The most distinctive residue of this site is a cysteine, one of the conserved pair with which proteins of the OsmC family break down peroxides. The target was the osmotically inducible protein OsmC from Flammeovirga, possibly a single domain of it, and the binder was a minibinder of 66 residues. Every structure described here, and every gain, loss or absence of change, is a computational estimate and not a measurement.

The target sequence was: MKIELKRVSEGVRFEATSEEGNTLHIDAGKGKMDGMGQGSAFSPMQLVLTGVAGCAVFDLIHILKKQRQDVKDVKINVEGDRKDATPSPFEKVNIHFDLYGDIDEKKASRAVELAVEKYCSVAEMVKSTATITHSYTVIK

The starting binder was: GRAEYERIIRAIDPELADDFLDSIDYNRAMHRIPPSEELVAELALIIYDTDEEAEEFIRKLRAAVN

Co-folded model of the target and the binder:
């Protein structure tokens, strides 16, 4: 697996391109790096949070399907707290899933646990330096 | 291997066998996890509606693998 990044602004906005040609953008926060950051795209640390949530949700959807739960929609809120140090990795990450549909609570609880704690490769990488917690709400 | 587990699973529960095999193939593709007795036992806990049904499947699985 490989990606390419190239600078696409006079500041510090970069475009990342996958082997398949999919793109995303990164930037530094507005006013950061002596004003070169414009806050115009995701920060690198925000992409780490996005990766954890995305990885977990693929497994969650697969597991809920195998449990024969009819999930209508999934919404995710991810929060990360950074260590007060240099470097400053995440030390806490919480993933909250809103599960829309007529979903059994025991099955939802088990599916979220398996997706985040057992199967998510990105969560496995992150938990070497962070505590990962999860929660869910079933919304009918 | 995958072929051996397919034969065993189809013998135990032909109605749900495709769900097991779909999950075996998903785990191989997404996580690079080969099929094993342990993986198939965990899938039973996901696929069956009750732990009692899953445990009955697991007993038959273990007998067939040994």
């Amino acid at each position: 697996m490989k990606i390419e990044l190239k600078r696409v602004s006079e500041g510090v906005r970069f475009e990342a391109t996958s082997e398949e040609g999919n793109t995303l953008h990164i930037d530094a926060g507005k006013g950061k790096m002596d004003g070169m950051g414009q806050g115009s795209a995701f920060s690198p640390m925000q992409l780490v949070l996005t990766g954890v949530a995305g990885c977990a949700v693929f497994d969650l959807i697969h597991i809920l399907k195998k449990q024969r739960q009819d999930v209508k929609d999934v919404k995710i809120n991810v929060e990360g707290d950074r260590k007060d140090a240099t470097p400053s990795p995440f030390e806490k990450v919480n993933i909250h899933f809103d599960l829309y549909g007529d979903i059994d609570e025991k099955k939802a609880s088990r599916a979220v646990e398996l997706a985040v704690e057992k199967y998510c490769s990105v969560a496995e990488m992150v938990k070497s330096t962070a505590t990962i917690t999860h929660s869910y709400t079933v919304i009918k | 291997g995958r072929a051996e587990y397919e034969r065993i699973i189809r013998a135990i529960d032909p109605e749900l066998a495709d769900d097991f095999l779909d999950s075996i193939d998903y785990n191989r593709a997404m996580h690079r996890i080969p099929p094993s007795e342990e993986l198939v036992a965990e899938l039973a806990l996901i696929i069956y509606d009750t732990d009692e049904e899953a445990e009955e499947f697991i007993r038959k699985l273990r007998a067939a693998v040994n």

In the target, Cys120 follows Tyr119 and Lys118 in a loop, and Cys55 lies on a nearby helix. Around them the surface is rich in positive charge (Lys66, Arg68, Lys106, Lys107, Arg110), with an apolar strip formed by Phe58, Ile63 and Leu114 and a lone acid, Asp59. The starting binder was modelled with helix 2 along target His62 and Lys66 and with helix 3 near target Leu114 and Lys118. It was the first incumbent, and each trial mutated the incumbent of the moment.

Trial 1 combined aspartate 19 to leucine, serine 23 to alanine and tyrosine 48 to phenylalanine. Binder Asp19 had formed a salt bridge with target Lys66, binder Ser23 had hydrogen-bonded to target His62, and binder Tyr48 had made only slight contact with target Arg68. Scoring of the triple mutant against the target placed it below the incumbent, so the starting design stayed in place. The model gave no dependable placement of the mutant, and its new contacts could not be read. A plausible reason is that leucine cannot offer a lysine the negative charge that aspartate does.

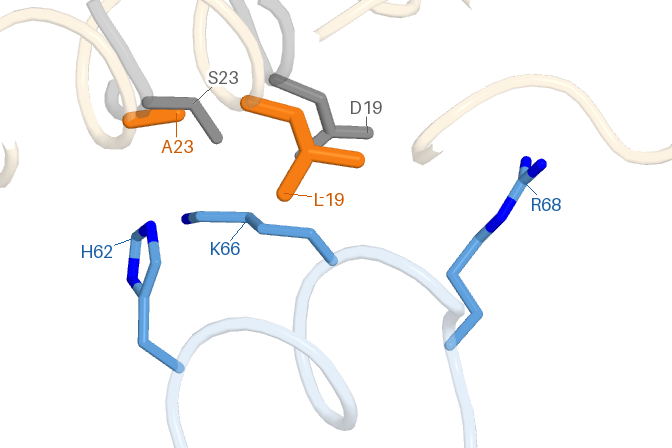
Mutations aspartate 19 to leucine and serine 23 to alanine, with the old side chains in gray, the new ones in orange and target His62, Lys66 and Arg68 in blue. Only one of the repeated predictions is pictured each time, with dashes for its possible hydrogen bonds; the text goes by what most predictions agree on, which may be fewer bonds.

Trial 2 paired glutamate 42 to aspartate with isoleucine 46 to threonine, both on helix 3. Binder Glu42 had made a salt bridge with target Lys118, and binder Ile46 had rested against target Leu114. The pair appeared to impair predicted binding to the target, and the starting design remained the incumbent. Again no trustworthy pose emerged. Threonine's smaller apolar surface may have suited Leu114 less well, but the trial could not separate the two mutations.

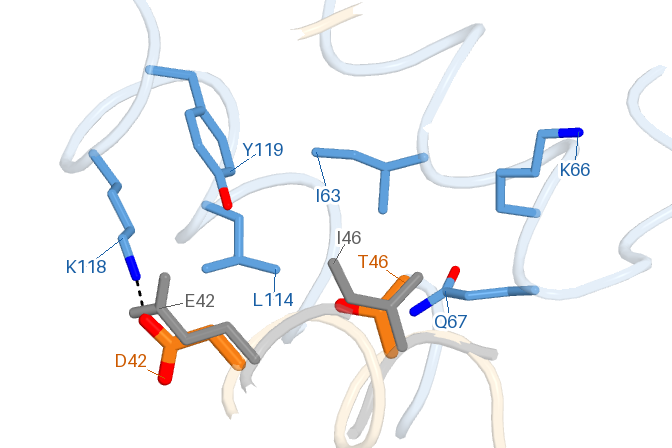
Mutations isoleucine 46 to threonine and glutamate 42 to aspartate, shown with target Ile63, Lys66, Gln67, Leu114, Lys118 and Tyr119.

Trial 3 brought asparagine 27 to tyrosine, arginine 28 to tyrosine and, once more, isoleucine 46 to threonine. Binder Asn27 had only grazed target Tyr119, binder Arg28 had no lasting contact with the target, and binder Ile46 lay against target Leu114. Predicted binding to the target after the three mutations: much improved, tentatively, and the triple mutant became the incumbent. Tyr27 now lay against target His62 and Tyr119, Thr46 had shifted to target Lys66, and Tyr28 still touched nothing steadily. Binder His31 also gained contacts with target Asp59, Cys120 and Ser121. The broad aromatic ring at position 27 probably helped, though the trial did not isolate it.

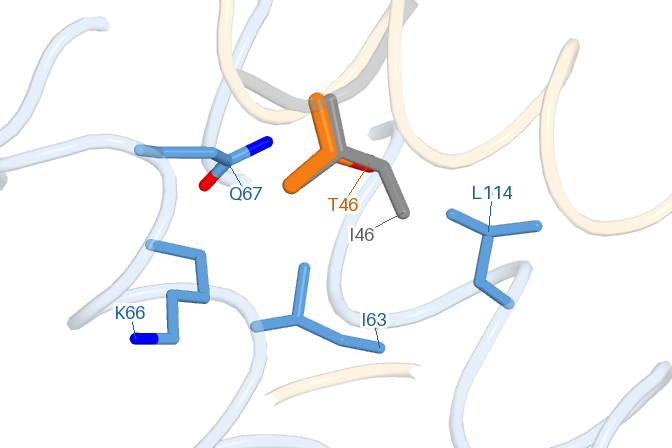
Mutation isoleucine 46 to threonine, shown with target Ile63, Lys66, Gln67 and Leu114.

Trial 4 changed tyrosine 27 to phenylalanine and glutamate 42 to aspartate. Binder Tyr27 had rested on target His62 and Tyr119, while binder Glu42 had formed salt bridges with target Arg110 and Lys118 and lain against target Leu114. In silico, the double mutant's affinity improved over the incumbent, which it replaced. Phe27 sat against target Ile63 and Tyr119. Asp42 kept its salt bridge to Lys118 and added a hydrogen bond to Tyr119; nearby, binder Asp51 gained a salt bridge with target Arg110. The shorter acid evidently could still serve Lys118, although the same mutation had accompanied a loss in trial 2.

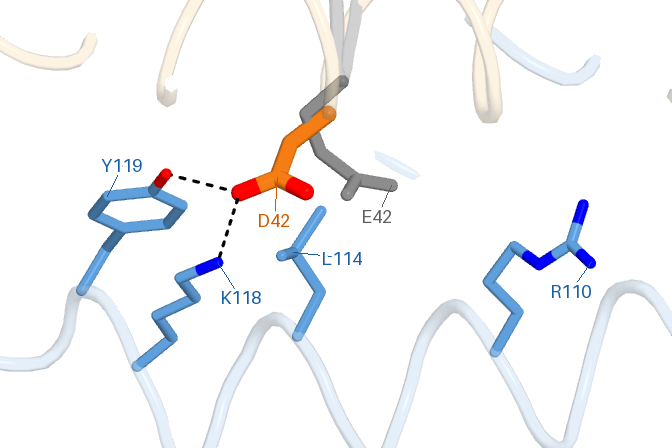
Mutation glutamate 42 to aspartate, shown with target Arg110, Leu114, Lys118 and Tyr119.

Trial 5 joined glutamate 38 to methionine, leucine 39 to isoleucine and leucine 45 to isoleucine. Binder Glu38 had a salt bridge with target Lys118, binder Leu39 lay on target Tyr119, and the backbone of binder Leu45 hydrogen-bonded to target Arg110. Versus the incumbent, the triple mutant was predicted to bind worse, and the trial 4 design was kept. Met38 still touched Lys118 but without a salt bridge, Ile39 still met Tyr119, and the backbone bond at position 45 was gone. The lost negative charge beside Lys118 is one likely cause.

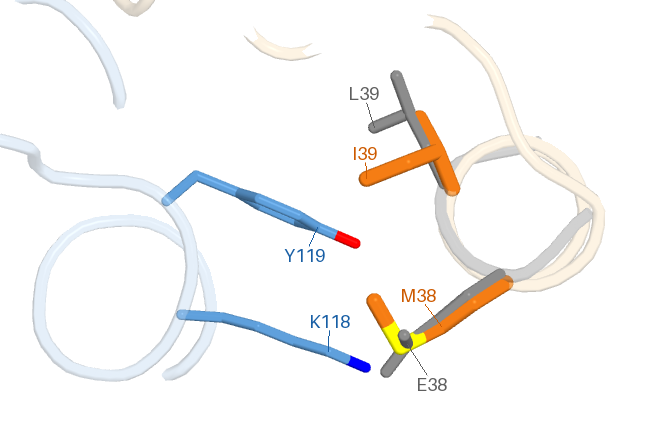
Mutations glutamate 38 to methionine and leucine 39 to isoleucine, shown with target Lys118 and Tyr119.

Trial 6 placed tyrosine 26 to arginine, methionine 30 to leucine and isoleucine 47 to valine together. The side chain of binder Tyr26 had hydrogen-bonded to target Asp59 and to the backbone of Phe58 and Asp59, and had lain against His62. Binder Met30 had covered target Phe58, and the backbone of binder Ile47 had bonded to target Arg68. It seemed that the combination, when placed in the incumbent, was strongly unfavorable to predicted binding, and the trial 4 design stood. No reliable pose was obtained, so the contacts do not show which mutation mattered. Arginine does lack the aromatic ring and hydroxyl that Tyr26 had used.

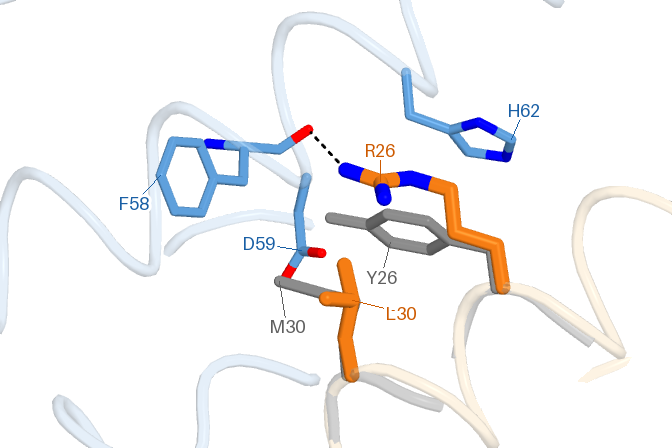
Mutations tyrosine 26 to arginine and methionine 30 to leucine, shown with target Phe58, Asp59 and His62.

Trial 7 put serine 23 to glutamine beside tyrosine 26 to leucine. Binder Ser23 had hydrogen-bonded to target His62, and binder Tyr26 held the contacts with Phe58, Asp59 and His62 just described. Scoring of the pair against the target placed it far below the incumbent, which was retained. Gln23 turned to target Lys66, and Leu26 kept only its contact with His62. Since leucine cannot hydrogen-bond through its side chain, the loss of Tyr26's polar contacts is a reasonable explanation, with some share possibly due to position 23.

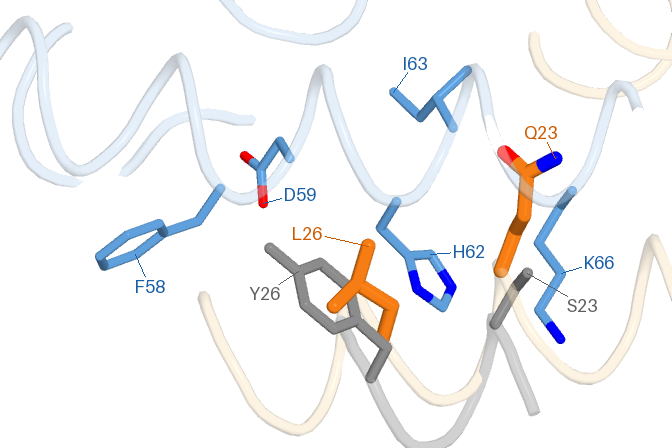
Mutations tyrosine 26 to leucine and serine 23 to glutamine, shown with target Phe58, Asp59, His62, Ile63 and Lys66.

Trial 8 comprised phenylalanine 27 to tyrosine, leucine 45 to tyrosine and threonine 46 to isoleucine. Binder Phe27 had lain on target Ile63 and Tyr119, the backbone of binder Leu45 had bonded to target Arg110, and binder Thr46 had touched target Ile63, Lys66 and Gln67. The triple mutant appeared to improve predicted binding to the target and became the incumbent. Tyr27 kept its contact with Tyr119, Tyr45 lay across Arg110, and Ile46 reached Ile63, Gln67, Arg110 and Leu114. The larger apolar side chain at position 46 may have suited this strip better, but the three mutations were not separated.

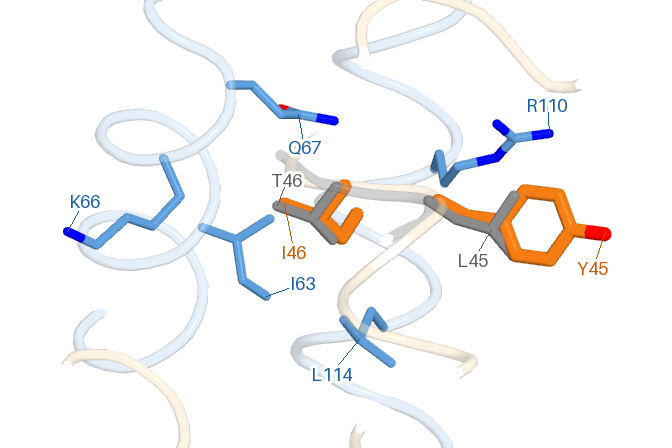
Mutations threonine 46 to isoleucine and leucine 45 to tyrosine, shown with target Ile63, Lys66, Gln67, Arg110 and Leu114.

Trial 9 tested aspartate 19 to tyrosine, tyrosine 45 to aspartate and isoleucine 46 to valine. Binder Asp19 had its salt bridge with target Lys66, binder Tyr45 lay on target Arg110, and binder Ile46 touched target Ile63, Gln67, Arg110 and Leu114. Predicted binding to the target after these mutations: reduced, tentatively, and the trial 8 design was kept. Tyr19 rested on Lys66 and Arg68 without a salt bridge, whereas Asp45 formed a new one with Arg110. Val46 no longer reached Arg110 or Leu114, perhaps because it is smaller than isoleucine.

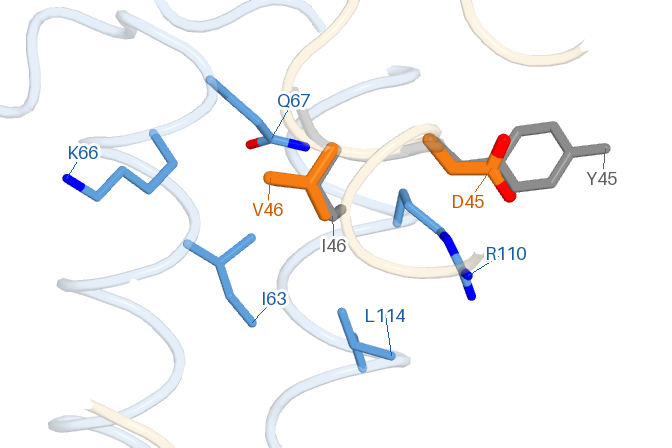
Mutations isoleucine 46 to valine and tyrosine 45 to aspartate, shown with target Ile63, Lys66, Gln67, Arg110 and Leu114.

Trial 10 made serine 23 to threonine, tyrosine 45 to phenylalanine and aspartate 49 to glutamine. Binder Ser23 had hydrogen-bonded to target His62, binder Tyr45 had lain on target Arg110, and binder Asp49 had formed a salt bridge with target Lys107. In silico, the triple mutant's affinity declined relative to the incumbent, still the trial 8 design. Thr23 preserved the bond to His62, Phe45 made only marginal contact with Arg110, and Gln49 exchanged the salt bridge for a hydrogen bond. Loss of the charge at position 49 is a plausible contributor.

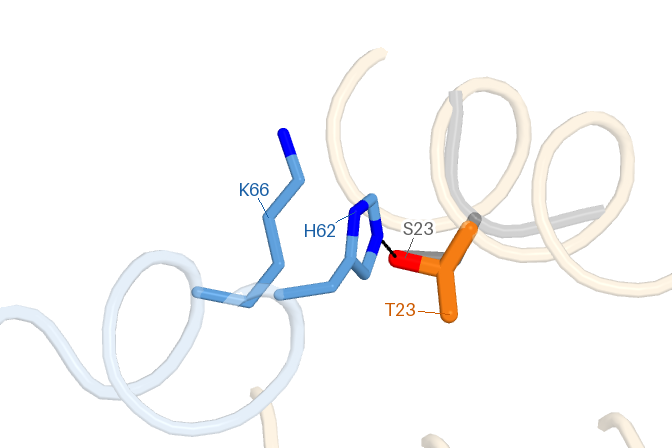
Mutation serine 23 to threonine, shown with target His62 and Lys66.

Trial 11 coupled histidine 31 to asparagine with leucine 39 to aspartate. The side chain of binder His31 had hydrogen-bonded to target Asp59 and Ser121 and to the backbone of Tyr119 and Ser121, and had lain against Cys120; binder Leu39 had covered target Tyr119. Versus the incumbent, the double mutant was predicted to bind much worse, and the trial 8 design remained. The model settled on no dependable pose. Asparagine is smaller than histidine and has no ring, which may have cost contact around Cys120, but the charge introduced at position 39 could equally be to blame.

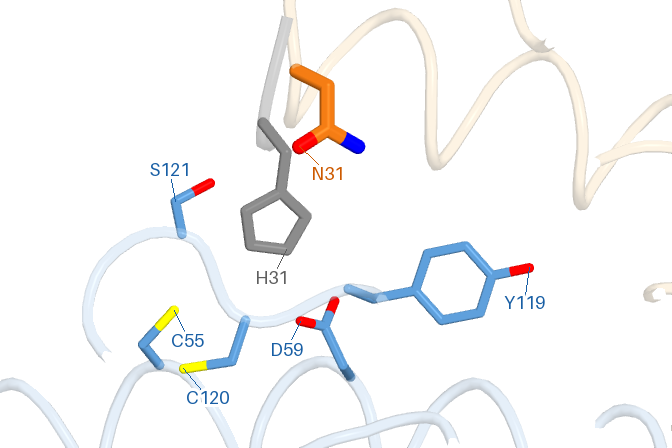
Mutation histidine 31 to asparagine, shown with target Cys55, Asp59, Tyr119, Cys120 and Ser121.

Trial 12 grouped leucine 16 to phenylalanine, leucine 39 to lysine and isoleucine 46 to glutamine. Binder Leu16 had no steady contact with the target, binder Leu39 lay on target Tyr119, and binder Ile46 on Ile63, Gln67, Arg110 and Leu114. It seemed that the combination, when placed in the incumbent, was highly unfavorable to predicted binding, so the trial 8 design was kept. Phe16 touched target Arg68, Lys39 hardly met Lys118, and Gln46 kept Ile63 and Leu114 while bonding to Tyr119. A lysine near Lys118 sets like charges close together, a probable part of the loss.

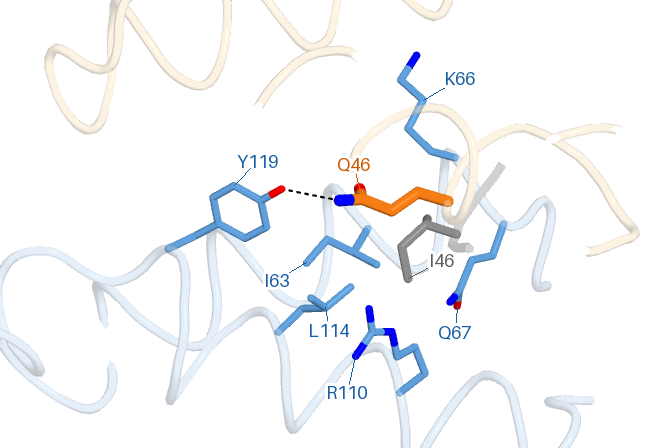
Mutation isoleucine 46 to glutamine, shown with target Ile63, Lys66, Gln67, Arg110, Leu114 and Tyr119.

Trial 13 introduced aspartate 19 to glutamate, histidine 31 to aspartate and aspartate 42 to glutamate. Binder Asp19 had bridged to target Lys66, binder His31 held its contacts with Asp59 and the Tyr119 to Ser121 stretch, and binder Asp42 engaged target Lys118 and Tyr119. Scoring of the triple mutant against the target placed it far below the incumbent, which was unchanged. Glu19 kept its salt bridge, and Glu42 moved its own to Arg110. Asp31 lay close to target Asp59, where repulsion between like charges offers the clearest explanation.

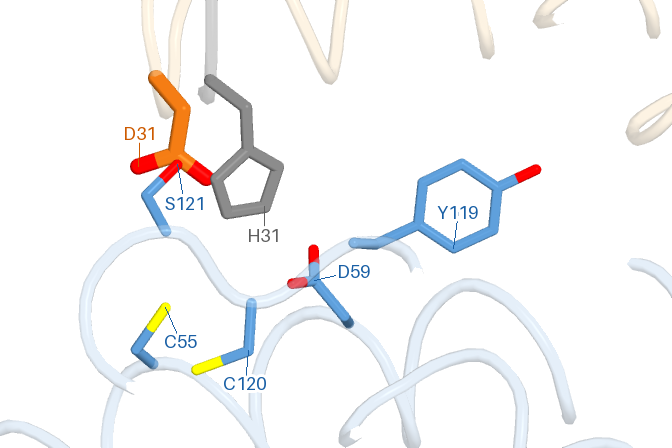
Mutation histidine 31 to aspartate, shown with target Cys55, Asp59, Tyr119, Cys120 and Ser121.

Trial 14 united serine 23 to alanine, alanine 41 to isoleucine and aspartate 42 to glutamate. Binder Ser23 had bonded to target His62, binder Ala41 had no steady target contact, and binder Asp42 engaged Lys118 and Tyr119. The triple mutant appeared to impair predicted binding to the target severely, and the trial 8 design stayed. Ala23 lost the hydrogen bond, although binder Asp22 formed one with His62 instead. Ile41 still touched nothing, and Glu42 kept its partners and added Leu114. These contacts do not account for so large a loss.

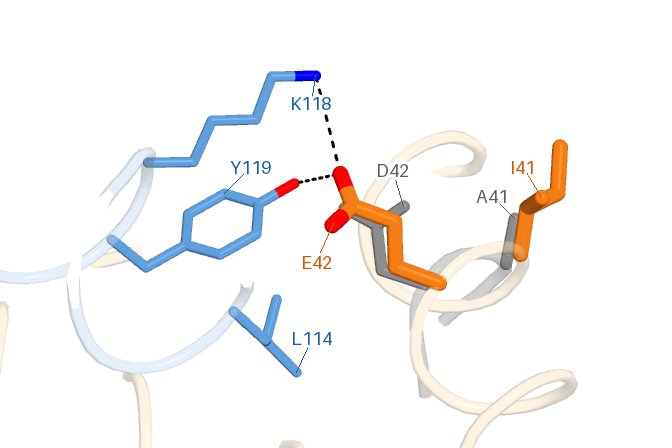
Mutations aspartate 42 to glutamate and alanine 41 to isoleucine, shown with target Leu114, Lys118 and Tyr119.

Trial 15 merged leucine 39 to isoleucine, isoleucine 46 to threonine and aspartate 51 to threonine. Binder Leu39 lay on target Tyr119, binder Ile46 on the Ile63 to Leu114 strip, and binder Asp51 had salt bridges with target Lys106 and Arg110. Predicted binding to the target after these mutations: greatly reduced, tentatively, leaving the trial 8 design as the incumbent. Ile39 scarcely met Tyr119, Thr46 touched only Lys66, and Thr51 touched nothing steadily. Removing the negative charge at position 51 probably contributed.

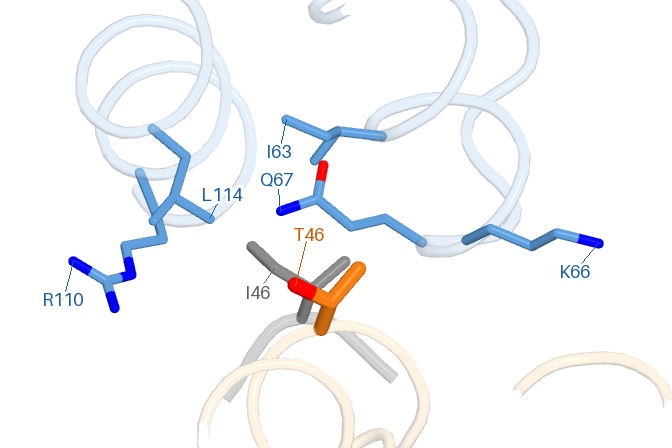
Mutation isoleucine 46 to threonine, shown with target Ile63, Lys66, Gln67, Arg110 and Leu114.

Trial 16 consisted of isoleucine 33 to glutamate, isoleucine 46 to valine and isoleucine 47 to methionine. Binder Ile33 lay on target Tyr119, binder Ile46 on Ile63, Gln67, Arg110 and Leu114, and binder Ile47 had only slight contact with Lys66. In silico, the triple mutant's affinity was on par with the incumbent, which was therefore not replaced. Glu33 still rested on Tyr119, and Val46 kept Ile63 but lost Leu114. Met47 lay on Lys66, and its backbone bonded to Arg68; these new contacts may have offset those lost at position 46.

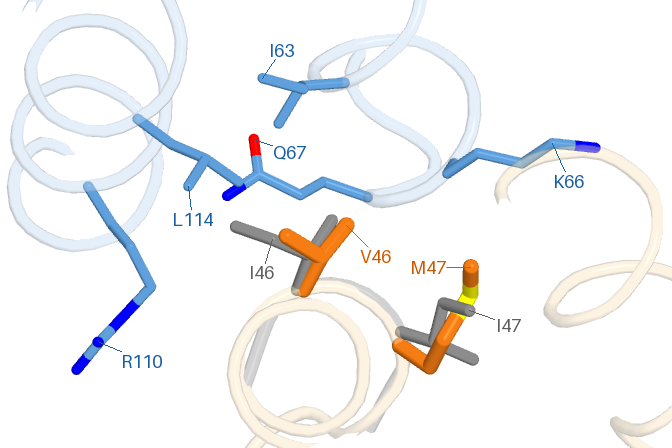
Mutations isoleucine 46 to valine and isoleucine 47 to methionine, shown with target Ile63, Lys66, Gln67, Arg110 and Leu114.

The overall best was thus the trial 8 design, predicted to bind far better than the starting binder. It differed from that binder by Tyr27, Tyr28, Asp42 and Tyr45; position 46 had returned to its original isoleucine.

The final binder was: GRAEYERIIRAIDPELADDFLDSIDYYYAMHRIPPSEELVADLAYIIYDTDEEAEEFIRKLRAAVN

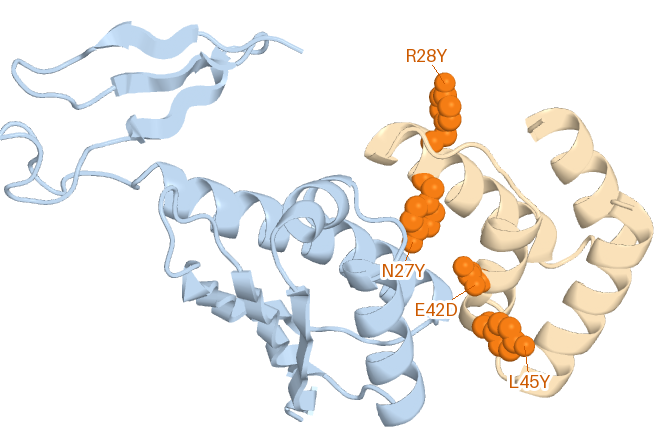
The whole final complex, with the target in pale blue, the binder in pale orange and the side chains that differ from the start as orange spheres.

Taken together, the predictions favored a binder that answers the target's positive charge with well-placed acids and covers its apolar and aromatic patches. On helix 2, position 19 favored aspartate for Lys66, and position 23 favored serine near His62, since every replacement tried at either came with a loss. Position 26 favored tyrosine, which combines a ring with hydrogen bonding at Asp59, and position 31 favored histidine; an acid there is best avoided because Asp59 is close. Position 27 favored an aromatic residue against Tyr119, with tyrosine and phenylalanine both appearing in improved designs.

On helix 3, position 39 favored leucine over isoleucine or a charged residue, and position 45 favored tyrosine on Arg110. Position 46 favored isoleucine, though valine was tolerated in one combination and threonine appeared in another that improved. Acids were favored at position 38 for Lys118, at position 49 for Lys107 and at position 51 for Lys106 and Arg110. Aspartate at position 42 had mixed support: it accompanied one loss and one gain, and reverting it accompanied large losses. Because the mutations always came in groups, each of these preferences is an inference about a position, not an isolated effect.